Designing a minibinder against a PAS domain S-box-containing protein

The target is a PAS domain S-box-containing protein from Thermodesulfobacteriota.

Target sequence: MSESMKSEYLSLADIFSYDQNFQDIMLNMLESALEASFQGVMITEAEPGFPIIYVNPAVCQMTGYERTELLGQSPAMLQGEKTDPAVLADLREKIERGEIFHGKAYNYRKDGSTFMMEWKIVPIRGVGGEIANYLAIQREVPDIQGD

Starting binder sequence: GEEEKKELAKIYKDSLIRLQNLSYSHAQAVNGSEDHPEVLEHERKSEELRKQFEKVAEKYLNGEITEKEFVEAVQKLLMKQLQLLLEIIKQNSN

Backbone model:
């Protein structure tokens, strides 16, 4: 496995920190399912900036970025002037409260074009109940016209 | 010894909980709320797996089963939990 691919899955491997052979089987099954999903799957650290630690191919296809361009970056890299600040304020509030965010707003592809993204963000809690990561499920939806 | 058995049981318990928490987060994301019937059903199944884990762990700690028997039993529980997560991910692909 290349260094880039191994780095991409480091947080997933932490879930199975026990018997190495069993860990590999479980990780491969999970990885195959996430890679096959039509909806974008993104996992971030909980640290300020929320650095991206995993994206599936659907995220890359939707945004026009390569996986290596997304890893380590903030999801805010997809936002811009057309991104509704009220939606971003709701997102910030939900993250602060450890609640589920669900919203729609314009986001930007690598080529600068916009698309309407609907996404949900849910905390992934560690054993002690602390927020360890965030899970985002993302999809492009038809542009809503008007009111 | 007894302390080594408790440590092994804790490692596997923590692994189950971590997988369950990931699975729970996926269930919430797919279904939209923690109160959604599908999320509540996921939590019921997860609780059942935790109860099964505690029974197997008790037997191991009491010397009623070997370490090999314990590991095999809890790996089956982890696989069942993973299958719940895989179903959620598959559901999300539709």
């Amino acid at each position: 496995m290349s260094e880039s691919m191994k780095s991409e899955y480091l947080s997933l491997a932490d879930i199975f920190s026990y018997d190495q052979n069993f860990q590999d089987i479980m990780l491969n099954m999970l990885e195959s399912a996430l890679e096959a999903s039509f909806q974008g799957v993104m996992i971030t650290e909980a640290e300020p900036g929320f650095p991206i630690i995993y994206v599936n191919p659907a995220v890359c296809q939707m945004t026009g970025y390569e996986r290596t361009e997304l890893l380590g970056q903030s999801p805010a890299m997809l936002q811009g002037e057309k991104t509704d600040p009220a939606v971003l304020a709701d997102l910030r509030e939900k993250i602060e409260r450890g609640e589920i965010f669900h919203g729609k707003a314009y986001n930007y592809r690598k080529d600068g074009s916009t698309f309407m993204m609907e996404w949900k963000i849910v905390p992934i809690r560690g054993v002690g109940g602390e927020i360890a990561n965030y899970l985002a499920i993302q999809r492009e939806v038809p542009d809503i016209q008007g009111d | 010894g007894e302390e080594e058995k408790k440590e092994l049981a804790k490692i596997y318990k923590d692994s189950l909980i971590r997988l369950q928490n990931l699975s729970y987060s996926h269930a919430q994301a797919v279904n939209g709320s923690e109160d959604h019937p599908e999320v509540l059903e996921h939590e019921r199944k997860s609780e059942e797996l935790r109860k099964q884990f505690e029974k197997v762990a008790e037997k191991y700690l009491n010397g009623e089963i070997t370490e090999k028997e314990f590991v095999e039993a809890v790996q089956k529980l982890l696989m069942k939990q993973l299958q719940l997560l895989l179903e959620i991910i598959k559901q999300n692909s539709n």

Every structure and binding outcome here is a computed prediction, not a measurement.

1. The first design makes the binder edits Asp14Lys and Ile17Leu, and it scores far below the starting sequence, our initial baseline. Both original residues sit in helix 1 and rest against the target's Val127. The variant cannot be placed reliably on the target, so contacts cannot tell us whether the charge reversal or the altered branching matters more.

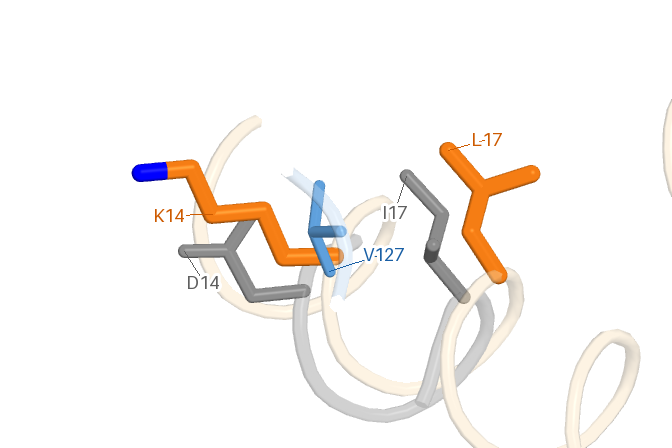
Asp14Lys and Ile17Leu near target Val127, with old side chains in gray, new ones in orange and target residues in blue. These views use one predicted model apiece and draw its polar contacts as dashes; a bond that most other predictions lack is treated as absent in the text.

2. Gln75Ile with Leu86Met, both in helix 3, is strongly disfavored by the calculation. In the baseline, Gln75 hydrogen-bonds to target Asp19 and lies against Phe22, while Leu86 meets target Met29 and Leu30. An isoleucine side chain cannot form that bond, which may contribute, but the variant's position is too uncertain to inspect.

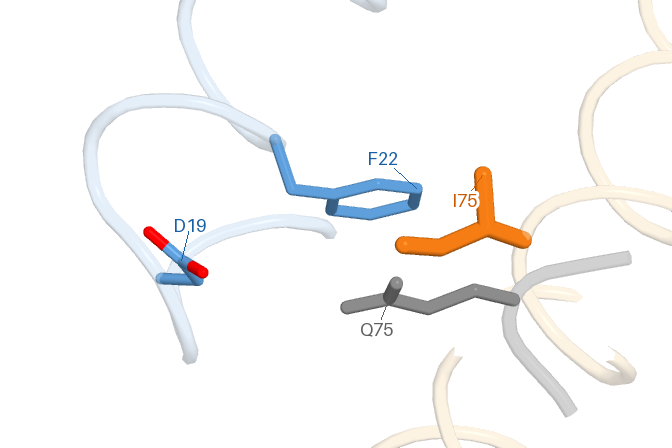
Gln75Ile beside target Asp19 and Phe22.

3. Pairing Gln75Gly with Ile89Leu gives a design that scores far below the baseline. Glycine removes the side chain that reaches target Asp19 and Phe22, and it tends to destabilize helices. Further along helix 3, Ile89 normally fits against target Ala33 and Leu34. No dependable complex emerges, and either edit could be responsible.

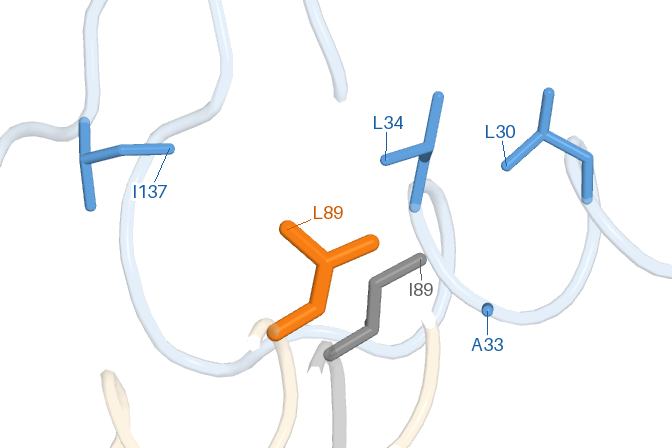
Ile89Leu among target Leu30, Ala33, Leu34 and Ile137.

4. Gln75Leu and Asn92Phe together are heavily disfavored. Asn92, at the end of helix 3, touches target Gln39 and shares a backbone hydrogen bond with it. Both edits exchange an amide for a hydrophobic group, but without a credible model of the new complex the cause stays open.

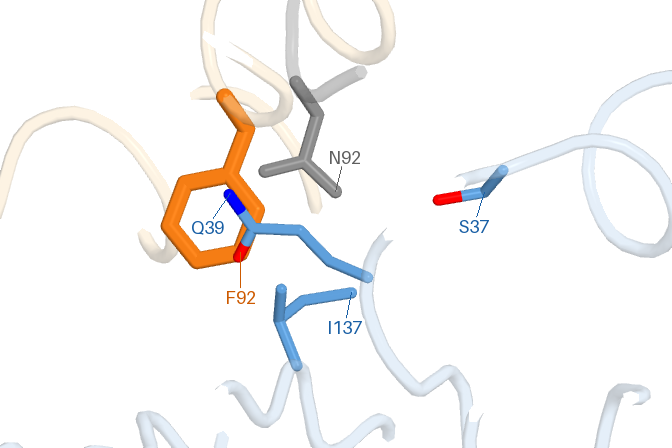
Asn92Phe with target Ser37, Gln39 and Ile137.

5. With Arg18His and Ser33Tyr, the design falls far below the baseline. Arg18 extends from helix 1 to target Ile15 and Val127, whereas the binder's loop residue Ser33 only grazes target Ile100. The shorter histidine might fit this site poorly, although the variant's placement is too doubtful to confirm it.

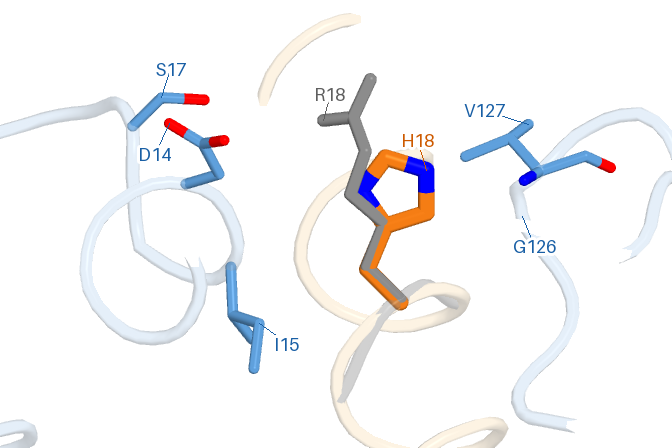
Arg18His, laid onto the earlier design's pose, near target Ile15, Gly126 and Val127.

6. The edits Arg18Phe and Ile89Val are disfavored by a wide margin. One puts a rigid ring where a flexible chain meets target Ile15 and Val127; the other shortens the side chain facing target Ala33 and Leu34. The calculation settles on no clear arrangement, leaving their separate effects unknown.

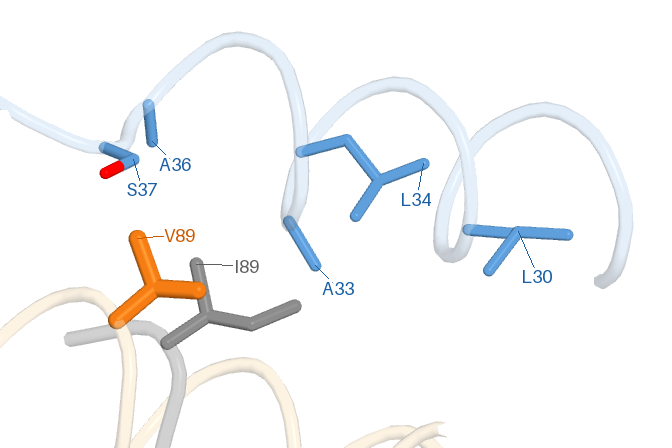
Ile89Val near target Leu30, Ala33, Leu34 and Ser37.

7. Gln75Tyr with Leu86Met scores below the baseline, which remains the starting sequence. Tyr75 keeps the contact with target Phe22 but lacks the bond to Asp19, and Met86 holds target Met29 while trading Leu30 for Ala33. Nearby, binder Leu82 gains target Leu30 and binder Met79 loses target Phe22. Design 2 also carries Leu86Met and falls further, suggesting that position 75 tolerates tyrosine better than isoleucine.

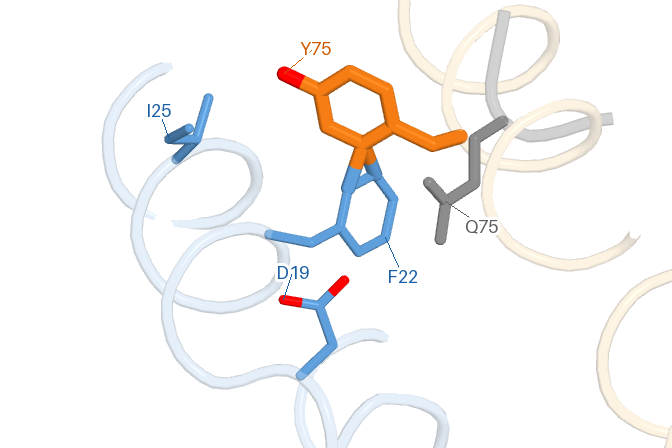
Gln75Tyr beside target Asp19, Phe22 and Ile25.

8. Leu19Trp with Ser33Tyr is favored by the calculation, and both edits enter the baseline. Leu19 in helix 1 contacts target Ile15 and Phe16; tryptophan instead lies against target Met26, Leu27 and Leu30 and hydrogen-bonds to Gln23. Its indole offers a broad nonpolar face and an NH donor, a good match for a hydrophobic patch with a polar edge. Tyr33, like serine, only brushes target Ile100. The contacts thus point toward Trp19, although this design does not separate the edits.

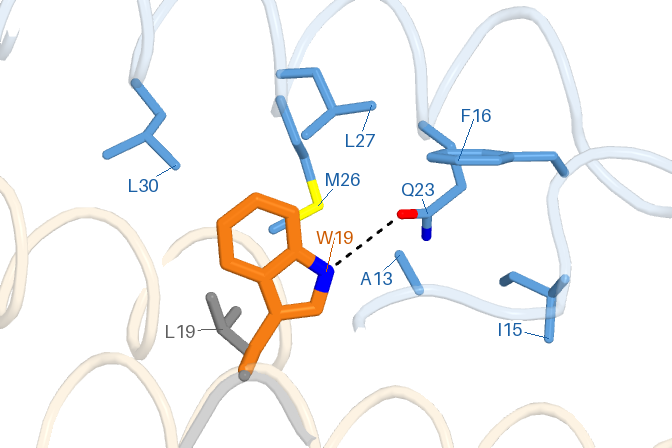
Leu19Trp among target Ile15, Phe16, Gln23, Met26, Leu27 and Leu30.

9. Asn21Trp and Gln75Thr put the design far below the new baseline. From helix 1, Asn21 hydrogen-bonds to the backbone of target Arg125 and Gly126, an arrangement a bulky indole is unlikely to reproduce. Threonine also shortens the side chain that reaches target Asp19 and Phe22. Both explanations are tentative, since the variant has no trustworthy bound structure.

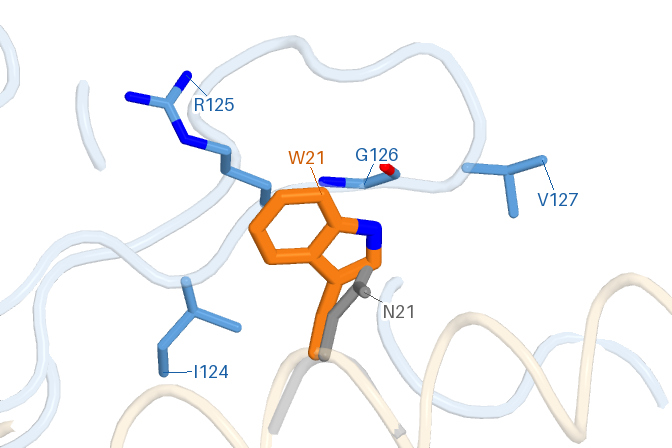
Asn21Trp, overlaid on the earlier design's pose, with target Ile124, Arg125, Gly126 and Val127.

10. Combining Asp14Glu and Ser25Glu is strongly disfavored. In helix 1, Asp14 touches target Val127, while Ser25 hydrogen-bonds to the backbone of target Pro123 and sits against Ile124. Glutamate is longer, charged and lacks serine's hydroxyl donor, so it plausibly fits badly at position 25. The model is too uncertain to show new contacts for either edit.

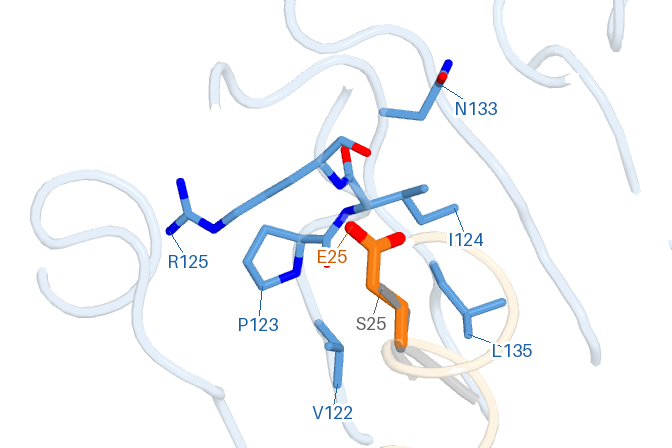
Ser25Glu, laid onto the earlier design's pose, near target Val122, Pro123, Ile124 and Leu135.

11. The single edit His26Phe scores above the baseline and is carried forward. Histidine at this helix 1 position contacts only target Leu135. Phenylalanine keeps that contact and adds target Leu34, Val41 and Ile137, bridging a helix and the strands. A fully nonpolar ring probably suits this aliphatic pocket better than a polar imidazole does.

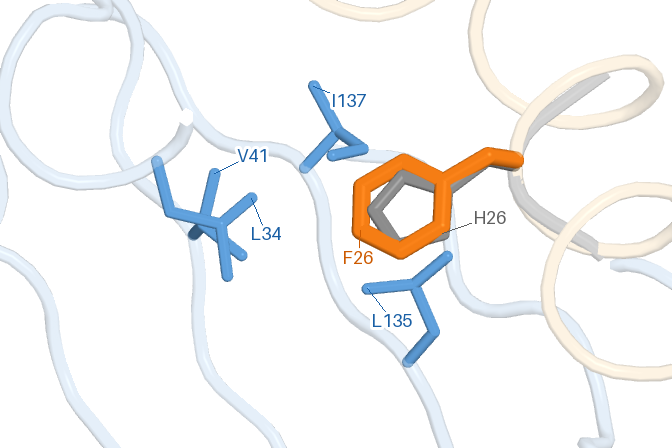
His26Phe with target Leu34, Val41, Leu135 and Ile137.

12. Asn21Tyr plus Leu82Arg scores far below the baseline. Tyrosine removes the amide that bonds to the target backbone at Arg125 and Gly126. Arginine brings a charge to helix 3 where Leu82 nestles against target Met26 and Met29. Either could be costly, and no reliable complex is available to distinguish them.

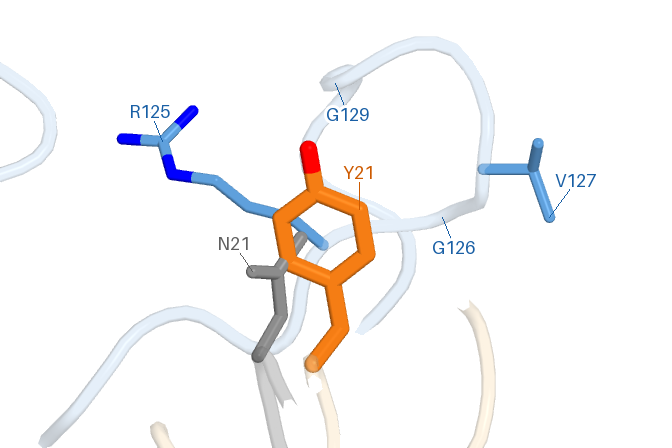
Asn21Tyr beside target Arg125, Gly126, Val127 and Gly129.

13. Phe26Met scores about level with the baseline, so Phe26 stays. Methionine retains target Leu135 but loses Leu34, Val41 and Ile137, and binder Leu22 loses target Ile124. The thinner contacts do not explain the unchanged result. Read alongside design 11, it suggests that nonpolar character matters more here than an aromatic ring.

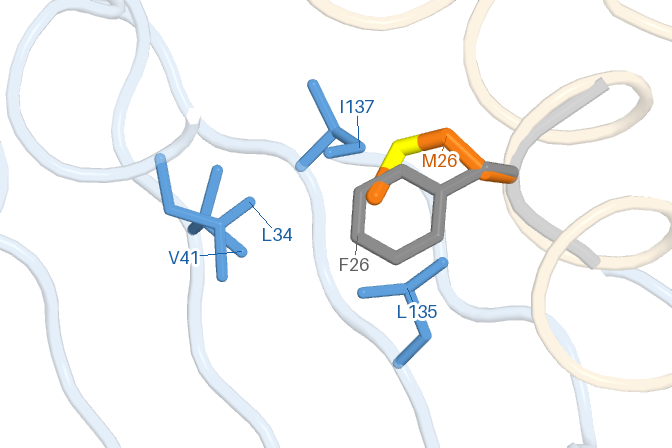
Phe26Met among target Leu34, Val41, Leu135 and Ile137.

14. Leu82Met with Asn94Trp is neither favored nor disfavored, and the baseline stands. Met82 meets the same target residues as leucine, Met26 and Met29. At the binder's C-terminus, Asn94 has no lasting partner, whereas tryptophan reaches target Glu118, Lys120, Ile137, Gln138 and Arg139, with a backbone hydrogen bond to Arg139. Binder Asn92 meanwhile loses its bond to target Gln39. A larger modelled interface need not score higher.

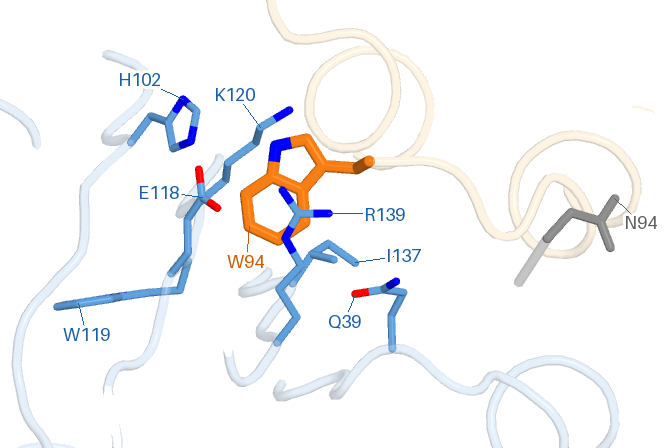
Asn94Trp, with the old binder laid onto the new pose, near target Glu118, Lys120, Ile137 and Arg139.

15. Arg18Leu leaves the result essentially unchanged and is not retained. Arginine in this baseline contacts target Val127; leucine keeps it and adds Leu12 and Gly126. Binder Ser15 gains a hydrogen bond to target Gln23, and binder Asn92 a backbone bond to target Gln39. These additions bring no clear advantage, but the positive charge at position 18 appears dispensable.

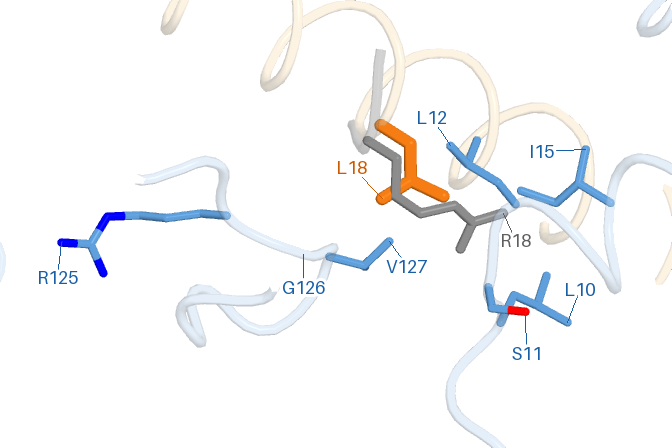
Arg18Leu with target Leu12, Ile15, Gly126 and Val127.

16. Trp19Leu together with Gln75Val is disfavored by the calculation. Where tryptophan covers target Met26, Leu27 and Leu30, leucine scarcely reaches Met26. Val75 touches target Phe22 as glutamine does, and binder Tyr12 loses a hydrogen bond to target Asp19. The lost packing agrees with design 8 in suggesting that position 19 benefits from a large side chain, though valine's low helix propensity could also contribute.

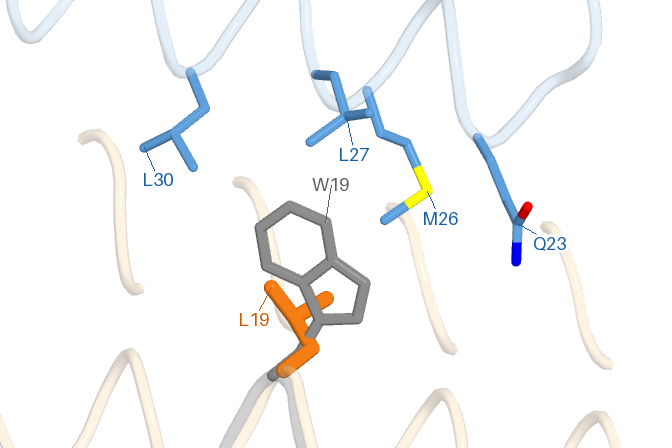
Trp19Leu beside target Gln23, Met26, Leu27 and Leu30.

17. With Gln28Val and Asn92Leu, the design scores above the baseline and replaces it. Val28 in helix 1 keeps glutamine's partners, target Ile100 and Val122, and matches their nonpolar character. Asn92 touches and hydrogen-bonds to target Gln39; Leu92 lies against both Gln39 and Ile137, with a backbone hydrogen bond to target Ser37 and backbone-to-backbone bonds with Phe38 and Gln39. Binder Ile11, Tyr12 and Glu34 also gain contacts with target Ile15, Phe16 and Ile100, respectively. Better seating against the target's loop may help, but neither edit can take the credit alone.

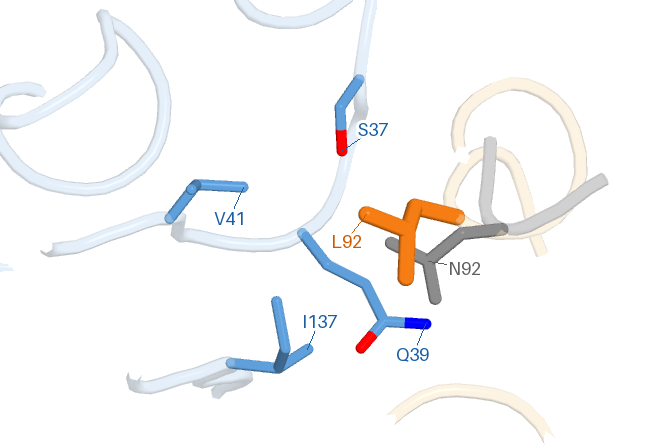
Asn92Leu near target Ser37, Gln39, Val41 and Ile137.

18. Ile17Ala scores on a par with the baseline, which keeps Ile17. Isoleucine rests against target Val127, while alanine hardly reaches it. Binder Ser15 gains a hydrogen bond to target Gln23, but binder Tyr12 and Arg18 lose target Phe16 and Val127, respectively, and binder Glu67 loses its bond to target Tyr18. Bulk at position 17 seems to contribute little.

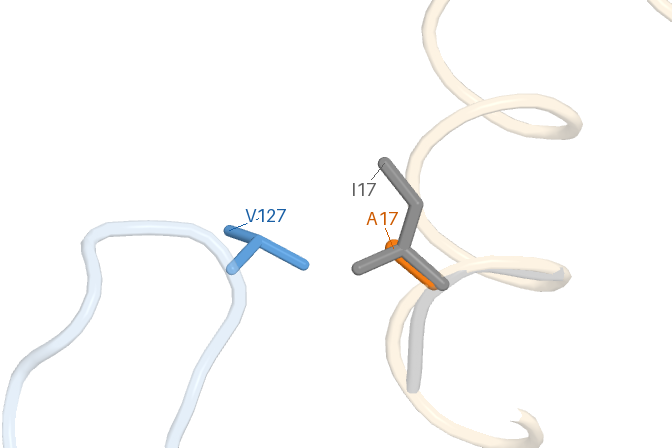
Ile17Ala beside target Val127.

The best overall is design 17, which scores far above the start and has a confidently predicted interface. It carries Leu19Trp, His26Phe, Gln28Val, Ser33Tyr and Asn92Leu.

Final binder sequence: GEEEKKELAKIYKDSLIRWQNLSYSFAVAVNGYEDHPEVLEHERKSEELRKQFEKVAEKYLNGEITEKEFVEAVQKLLMKQLQLLLEIIKQLSN

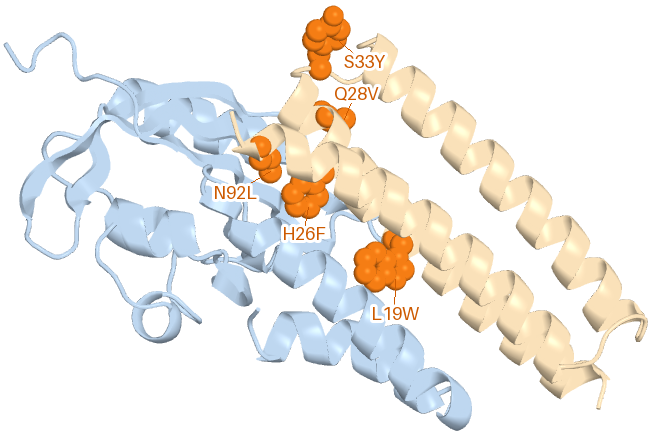
The whole final complex, with the target in pale blue, the binder in pale orange and side chains that differ from the start as orange spheres.

Against this target, the predictions favor a largely hydrophobic face built from binder helices 1 and 3. Position 26 gives the cleanest evidence, preferring nonpolar phenylalanine or methionine to histidine near target Leu135. Paired edits support a large tryptophan at 19 against target Met26, Leu27 and Leu30, valine at 28 against target Ile100 and Val122, and leucine at 92 beside target Gln39 and Ile137. Binder Leu78, Met79, Leu82, Leu85, Leu86 and Ile89 complete the face along the target's helical surface from Phe22 to Leu34.

The predictions also favor designs that keep certain polar side chains: binder Asn21 and Ser25, which bond to the target backbone, and binder Gln75, beside target Asp19 and Phe22. Bulky aromatics at 21, glutamate at 25, arginine at 82 and every tested replacement at 75 appear only in disfavored designs. They are sensible to avoid, bearing in mind that each comes with a second edit. Alanine at 17, leucine at 18, and methionine at 82 with tryptophan at 94 are tolerated without clear gain, so the predictions appear to favor matching each site's chemistry over simply adding contacts.